Engineer: The target is the bacterial integration host factor beta-subunit: MTKSELIDAIAGRGELTKARAELVVNCVFDAMTQALQRNEGIEIRGFGSFTVRPYKPYSGRNPRTGQPVPVPAKRLPFFKVGKELKELVNASRAYAISGDDDDEDEDDEESDDE

The starting minibinder is: EPPPEPSVIIDAEKGLVRIGGRIIRVSKAFLRAFISALRTAYIEFVKAVEEDDEEDEEERQAEFAEALLALAQ

Predicted structure:
């Protein structure tokens, strides 16, 4: 997903101009980047949080060649999913897997077929 | 043992973005849309990486964080 696609989605969801969405998105992401560069955290209520942790050396991949590349120990940002988002992900899986299963759900009694 | 306190806080219910010691008021509708778009991006990311069972959870957390922050560039 590109920054432009994110801005479009925000504008569409909130009935906002693209220019306003772009301004706030740029401001927020710049603030987030600067905070993580200072080894500080970010909390987004309803989404999750970002922290910076030392990460041990590991074998990464060169995106151009696909070959393993040793990555030295360095600070990396980590995203921890919030409770609400975790529940949305689980519900998405449950709907896709068991949403119309007669043994586990009562889909024949649903008034709304989506 | 608690993590360092965050310096950036986004709270759609309060319509605020806190950056360090500053509080910036933003419309609740915009922040809800912002968070909704981020949630969708995460769900799409999870669907994509679940086809690759070789990654561990910690690598996924770092991978998403980097991919999202790359949008700032």
């Amino acid at each position: 997903m590109t920054k432009s696609e994110l801005i479009d989605a925000i504008a569409g969801r909130g009935e906002l101009t693209k220019a306003r969405a772009e301004l706030v998105v740029n401001c927020v992401f710049d603030a987030m980047t600067q905070a993580l560069q200072r080894n500080e955290g970010i909390e987004i209520r309803g989404f999750g949080s970002f922290t910076v942790r030392p990460y041990k050396p590991y074998s990464g991949r060169n995106p151009r060649t696909g070959q393993p590349v040793p990555v030295p120990a360095k600070r990396l940002p980590f995203f921890k999913v919030g409770k609400e988002l975790k529940e949305l992900v689980n519900a998405s899986r449950a709907y896709a897997i068991s949403g119309d299963d007669d043994d586990e759900d009562e889909d024949d009694e649903e008034s709304d077929d989506e | 043992e608690p993590p360092p306190e965050p310096s950036v806080i986004i709270d759609a219910e309060k319509g605020l973005v806190r950056i360090g010691g500053r509080i910036i008021r933003v419309s609740k509708a915009f922040l809800r849309a912002f968070i909704s778009a981020l949630r969708t991006a995460y769900i799409e990311f999870v669907k994509a990486v679940e086809e690759d069972d070789e990654e561990d959870e910690e690598e996924r957390q770092a991978e998403f964080a980097e991919a999202l922050l790359a949008l700032a560039q």

How does it sit?

Analyst: Its first strand pairs with the target's backbone around E43 and R45. Helix 1 lays F30, F34, L38 and Y42 along a hydrophobic surface running from target V24 to V89. Helix 2 covers target F29, F50 and F78. All the structures, and every gain, loss or lack of change, are computational estimates rather than measurements.

Engineer: The first step is E to D at position 5 with L to R at position 38. What happens?

Analyst: The pair is predicted to weaken binding. Loop position 5 has no lasting contact either way. In helix 1, L38 rests against target L6 and F47, whereas arginine meets F29 and F47. A charge among these nonpolar residues is the likely cost, though neither mutation is tested alone.

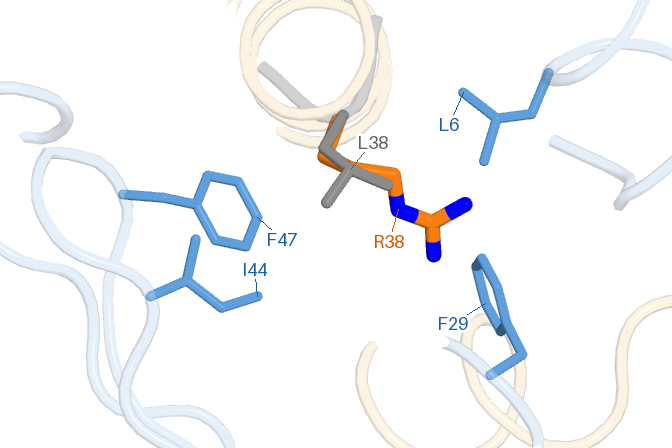
L to R at position 38 near target L6, F29 and F47, with the old side chain gray, the new one orange and target residues blue. The close-ups each come from a single predicted structure, whose polar contacts are dashed; some don't hold up in repeat predictions, and the text doesn't count them.

Engineer: What about E to S at position 1 and K to R at position 47?

Analyst: Predicted affinity is higher, and this becomes the template, the design that later mutations build on. The binder's first residue makes no stable contact, and either basic side chain at 47 only grazes target S92. The contacts don't explain the gain.

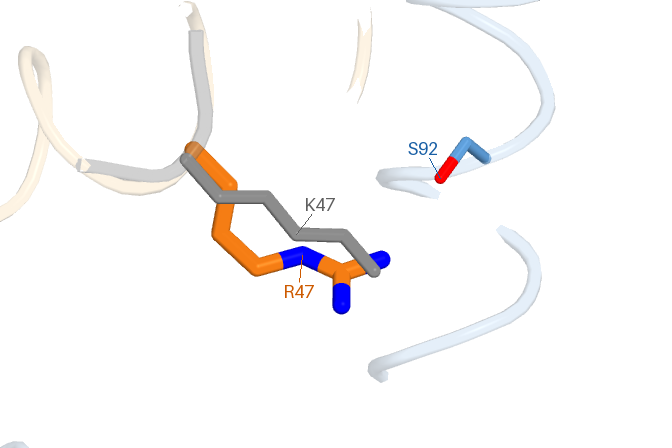
K to R at position 47, beside target S92.

Engineer: And L to W at position 38 with Q to W at position 61?

Analyst: The modelled interaction gets much weaker. W38 keeps target L6 and F47 and also reaches F29, M32, I44 and F50. In helix 2, W61 stays against target F78 and F79 but loses the backbone hydrogen bond to F79. The bulky rings may crowd the interface, so touching more need not mean fitting better.

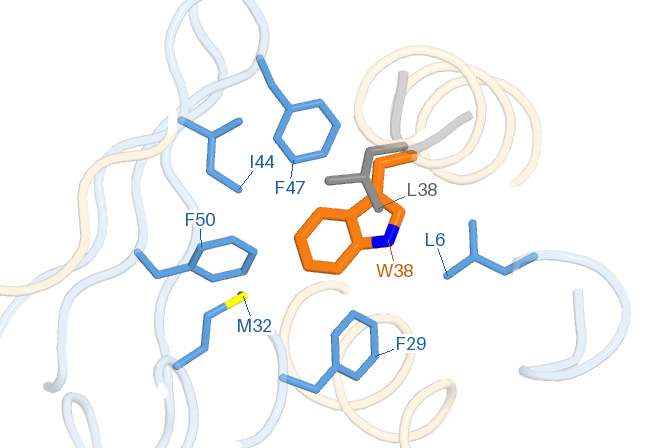
L to W at position 38, among target L6, F29, M32, I44, F47 and F50.

Engineer: Next are L to R at position 69 and A to P at position 72.

Analyst: They give a poorer predicted binder. L69, in helix 2, nestles among target M32, L36 and P77, and arginine retains only L36. Proline at 72 trades target F29 for T2. Lost hydrophobic contact and proline's tendency to disrupt a helix are both plausible causes.

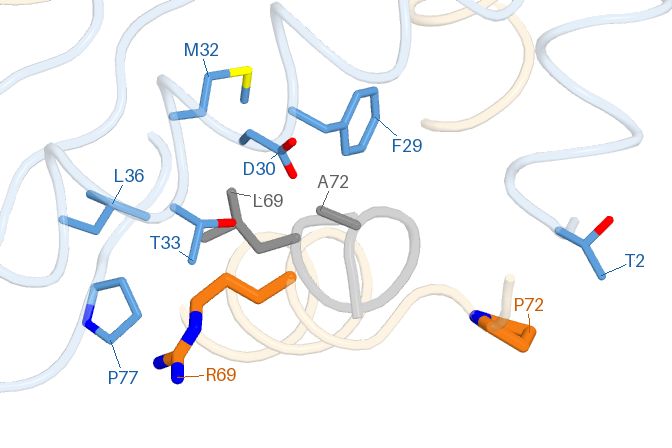
L to R at position 69 and A to P at position 72, with target T2, F29, M32, L36 and P77.

Engineer: What does F to L at position 30 do alone?

Analyst: It is predicted to strengthen binding and joins the template. This helix 1 residue keeps target L16 and V24, gives up I10 and A21, and picks up R20. Meanwhile the binder's own I10 reaches target V28. A smaller hydrophobic side chain may let the surfaces settle together better.

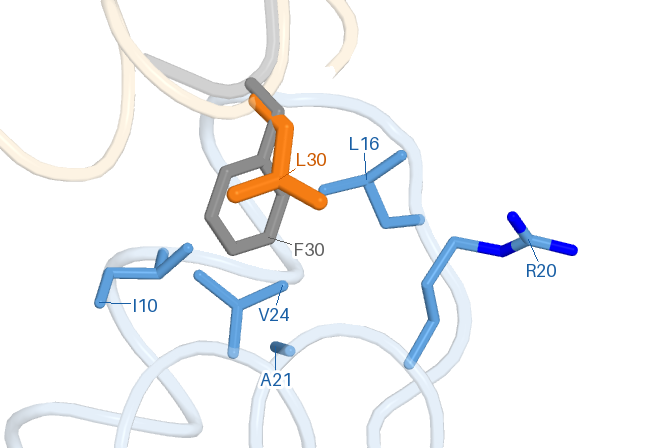
F to L at position 30, with target I10, L16, R20, A21 and V24.

Engineer: Then I to V at position 10 and A to I at position 62?

Analyst: These are expected to enhance affinity, and both are carried forward. V10 preserves the strand pairing and the contacts with target V28 and I44. In helix 2, A62 touches target F78, while isoleucine reaches Y55 and L76. Binder E58 gains a hydrogen bond to Y55, and V17 meets target V28. Better nonpolar coverage may help, but the credit can't be divided.

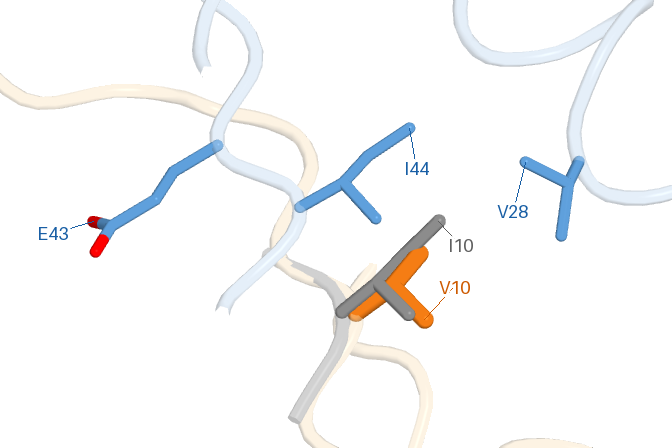
I to V at position 10, with target V28, E43 and I44.

Engineer: How about E to F at position 5 and L to R at position 68?

Analyst: Predicted affinity is far lower. Position 5 goes from brushing target G41 to no regular contact. L68, in helix 2, lies against target F29 and F50, and arginine loses F29. Putting a charge in that aromatic patch seems the likelier problem.

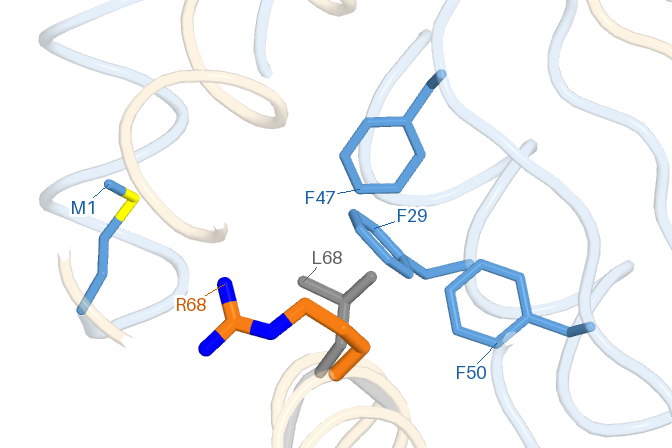
L to R at position 68, with target M1, F29, F47 and F50.

Engineer: What comes of I to V at position 43?

Analyst: Predicted binding is about the same, so the template stays. The shorter helix 1 side chain exchanges target L85 for L88 and V89, apparently one hydrophobic contact standing in for another.

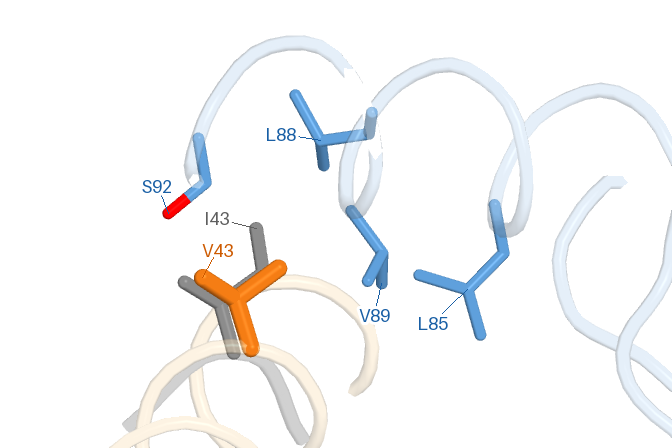
I to V at position 43, near target L85, L88 and V89.

Engineer: And P to I at position 4?

Analyst: It leaves predicted affinity essentially unchanged. Neither side chain at this loop position engages the target for long, so there is little to gain or lose.

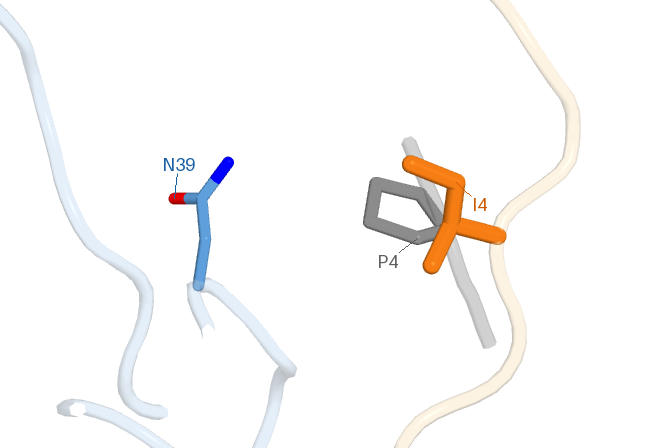
P to I at position 4, with target N39.

Engineer: What follows from V to E at position 8 and L to N at position 30?

Analyst: Together they are expected to reduce affinity sharply. V8, in the first strand, sits against target A31 and I42. Glutamate keeps the backbone pairing, swaps A31 for A35 and forms a salt bridge with R38, but also approaches the target's negative E40. N30 still touches target L16 and V24, now with a polar amide. Either could be costly, since both put polar groups on nonpolar surface.

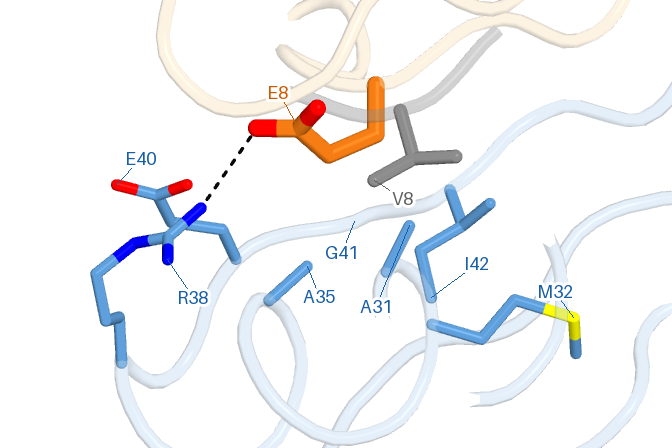
V to E at position 8, with target A31, A35, R38, E40 and I42.

Engineer: Now F to L at position 34 with A to V at position 72?

Analyst: The modelled interaction is about as strong as the template's. F34 spans target I10, V24, V25, V28 and F29, and leucine retains only I10. V72 keeps target F29 and adds K3. Valine might offset a loss, or leucine might simply suffice.

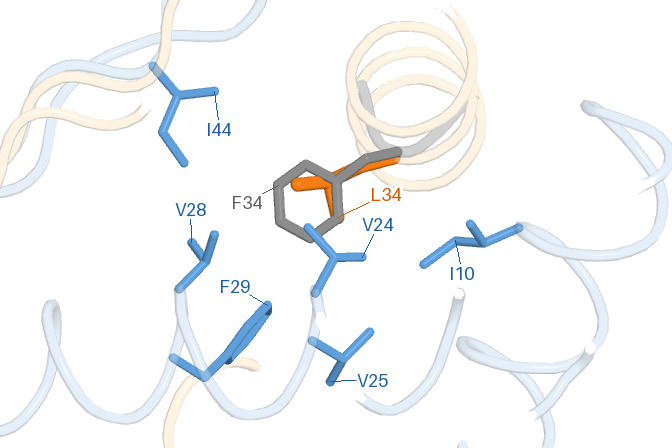
F to L at position 34, with target I10, V24, V25, V28 and F29.

Engineer: What about S to A at position 7 and I to T at position 62?

Analyst: Predicted affinity hardly moves. In the loop, alanine loses the hydrogen bond to target E40 but keeps the backbone bond to G41. T62 lets go of target Y55, stays on L76 and hydrogen bonds to the backbone of P77, which may compensate.

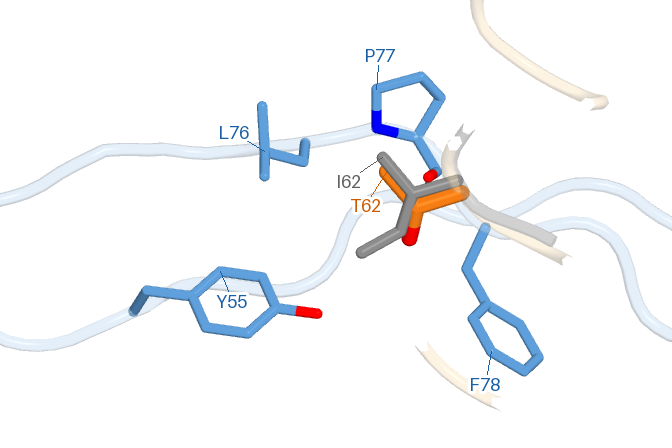
I to T at position 62, with target Y55, L76 and P77.

Engineer: And E to D at position 57 with F to N at position 64?

Analyst: This is a comparable predicted binder. Both lie in helix 2, with 57 off the interface. F64 touches target F47 and F79, and asparagine keeps only F79. The salt bridge to target R93 passes from binder E50 to E51. The ring at 64 seems dispensable in this combination.

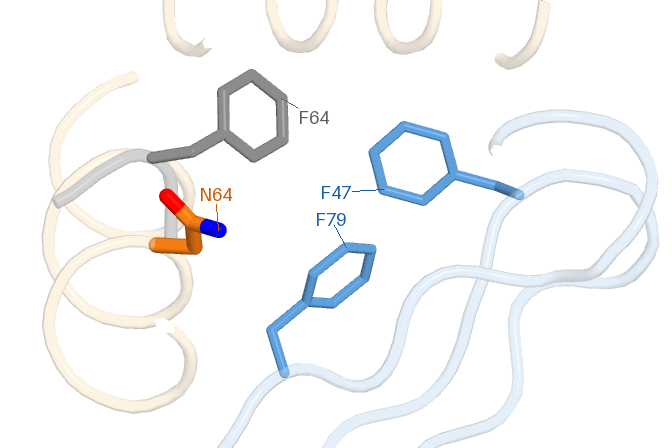
F to N at position 64, beside target F47 and F79.

Engineer: Does D to E at position 11 change anything?

Analyst: No real change in binding is predicted. The longer strand residue still leans on target R45 but loses the salt bridge, suggesting that this charge pair adds little.

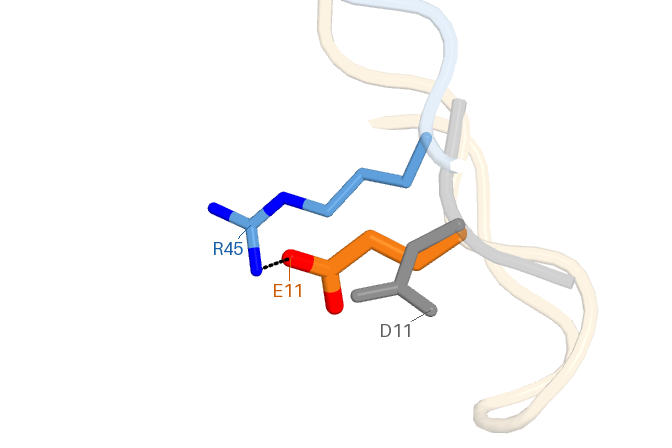
D to E at position 11, beside target R45.

Engineer: What if I to V at position 43 comes with E to A at position 50?

Analyst: Expected affinity stays level. V43 shifts from target L85 to L88, and alanine removes helix 1's salt bridge to target R93. Since V43 alone is neutral, that bridge also looks optional.

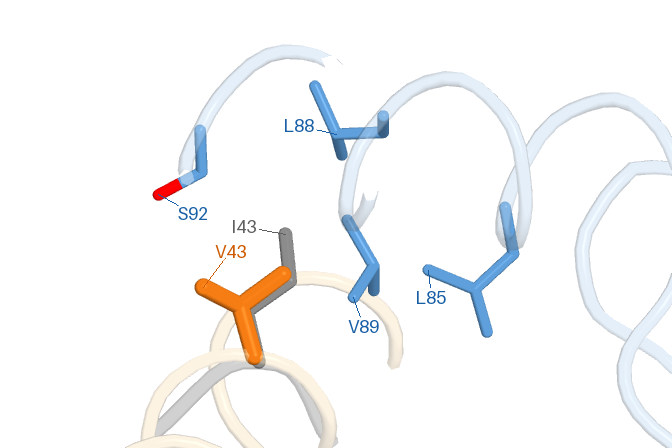
I to V at position 43, with target L85, L88, V89 and S92.

Engineer: And L to F at position 31 with E to Q at position 50?

Analyst: The modelled interaction gets weaker. L31, in helix 1, only skims target V24, while phenylalanine presses against it. Binder V17 and I35 lose target V28 and I44, respectively. Q50 drops the bridge to target R93, but alanine does so without apparent cost, so suspicion falls on the bulkier F31.

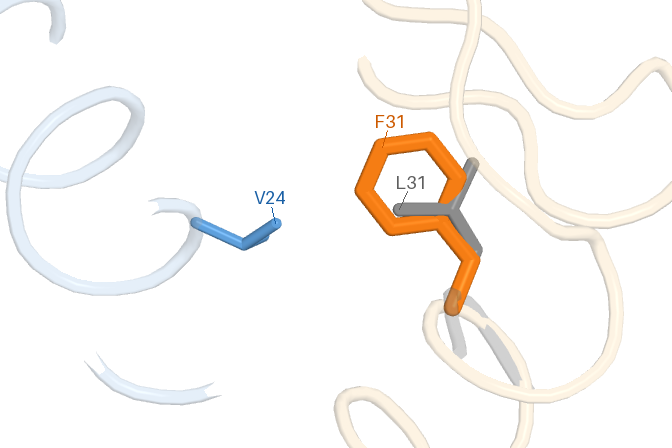
L to F at position 31, beside target V24.

Engineer: What does F to D at position 34 do?

Analyst: It is predicted to weaken binding greatly. Aspartate holds only target V24, and neighbouring binder A33 loses target I10 and R13. Leucine also sheds contacts here yet is tolerated alongside V72, so the likely penalty is a negative charge in a hydrophobic site.

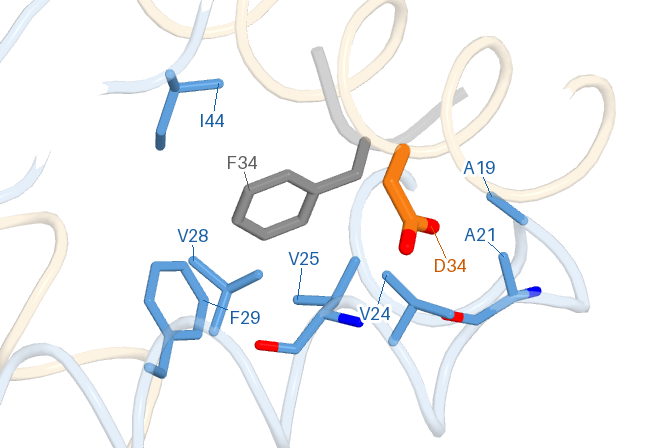
F to D at position 34, with target V24, V25, V28 and F29.

Engineer: How do V to T at position 46 and E to K at position 57 fare?

Analyst: Their predicted affinity is close to the template's. V46, in helix 1, sits at the fringe of target V89 and R93, and T46 makes a hydrogen bond to R93 through the backbone. Position 57 stays clear of the target, which probably explains why reversing its charge is tolerated.

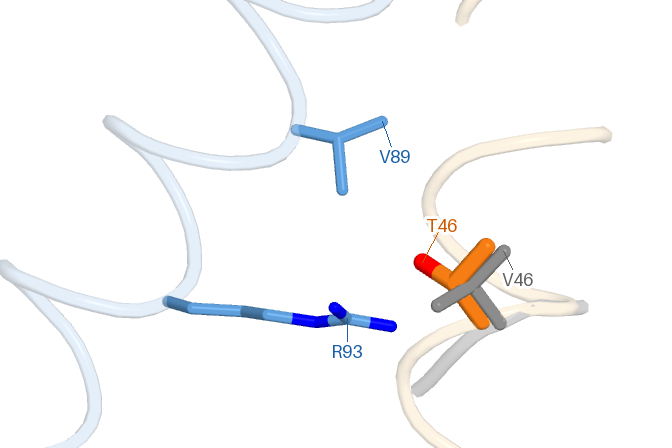
V to T at position 46, near target V89 and R93.

Engineer: And Q to N at position 61?

Analyst: The modelled interaction is little changed. Asparagine loses the bond between the two backbones at target F79, but its amide still hydrogen bonds to that backbone, and it touches F78 and F79. The shorter amide seems an adequate substitute.

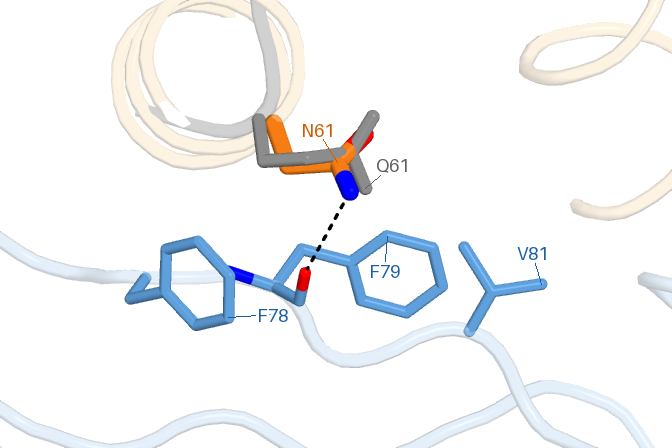
Q to N at position 61, with target F78, F79 and V81.

Engineer: Which design is best overall?

Analyst: The template from the sixth step, carrying S1, V10, L30, R47 and I62. It is a far better predicted binder than the start, with a confidently modelled interface: SPPPEPSVIVDAEKGLVRIGGRIIRVSKALLRAFISALRTAYIEFVRAVEEDDEEDEEERQIEFAEALLALAQ

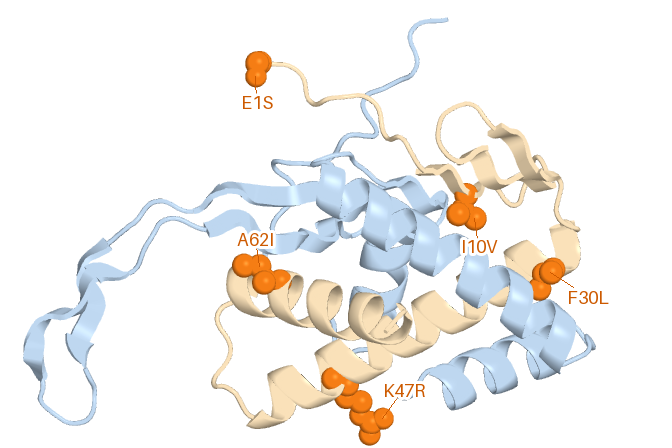
The final complex, with the target pale blue, the binder pale orange and side chains that differ from the start as orange spheres.

Engineer: So what does this target want from a binder?

Analyst: The predictions favor a paired strand and helices that cover its hydrophobic surface without crowding it. On the binder, that means valines at 8 and 10, leucine over phenylalanine at 30, a nonpolar residue at 34, and leucines at 38, 68 and 69. Isoleucine or threonine suits 62, beside target L76. Binder R39 and Y42 meet the target around L85, and S36 and T40 hydrogen bond to target R13, though these four are untested.

The salt bridges from binder positions 11 and 50 look optional, and 4, 43 and 57 tolerate the changes tried. The clearest thing to avoid is aspartate at 34. On the weaker evidence of paired mutations, the predictions also disfavor charge at 8, 38, 68 or 69, asparagine at 30, large rings at 31, 38 or 61, and proline at 72.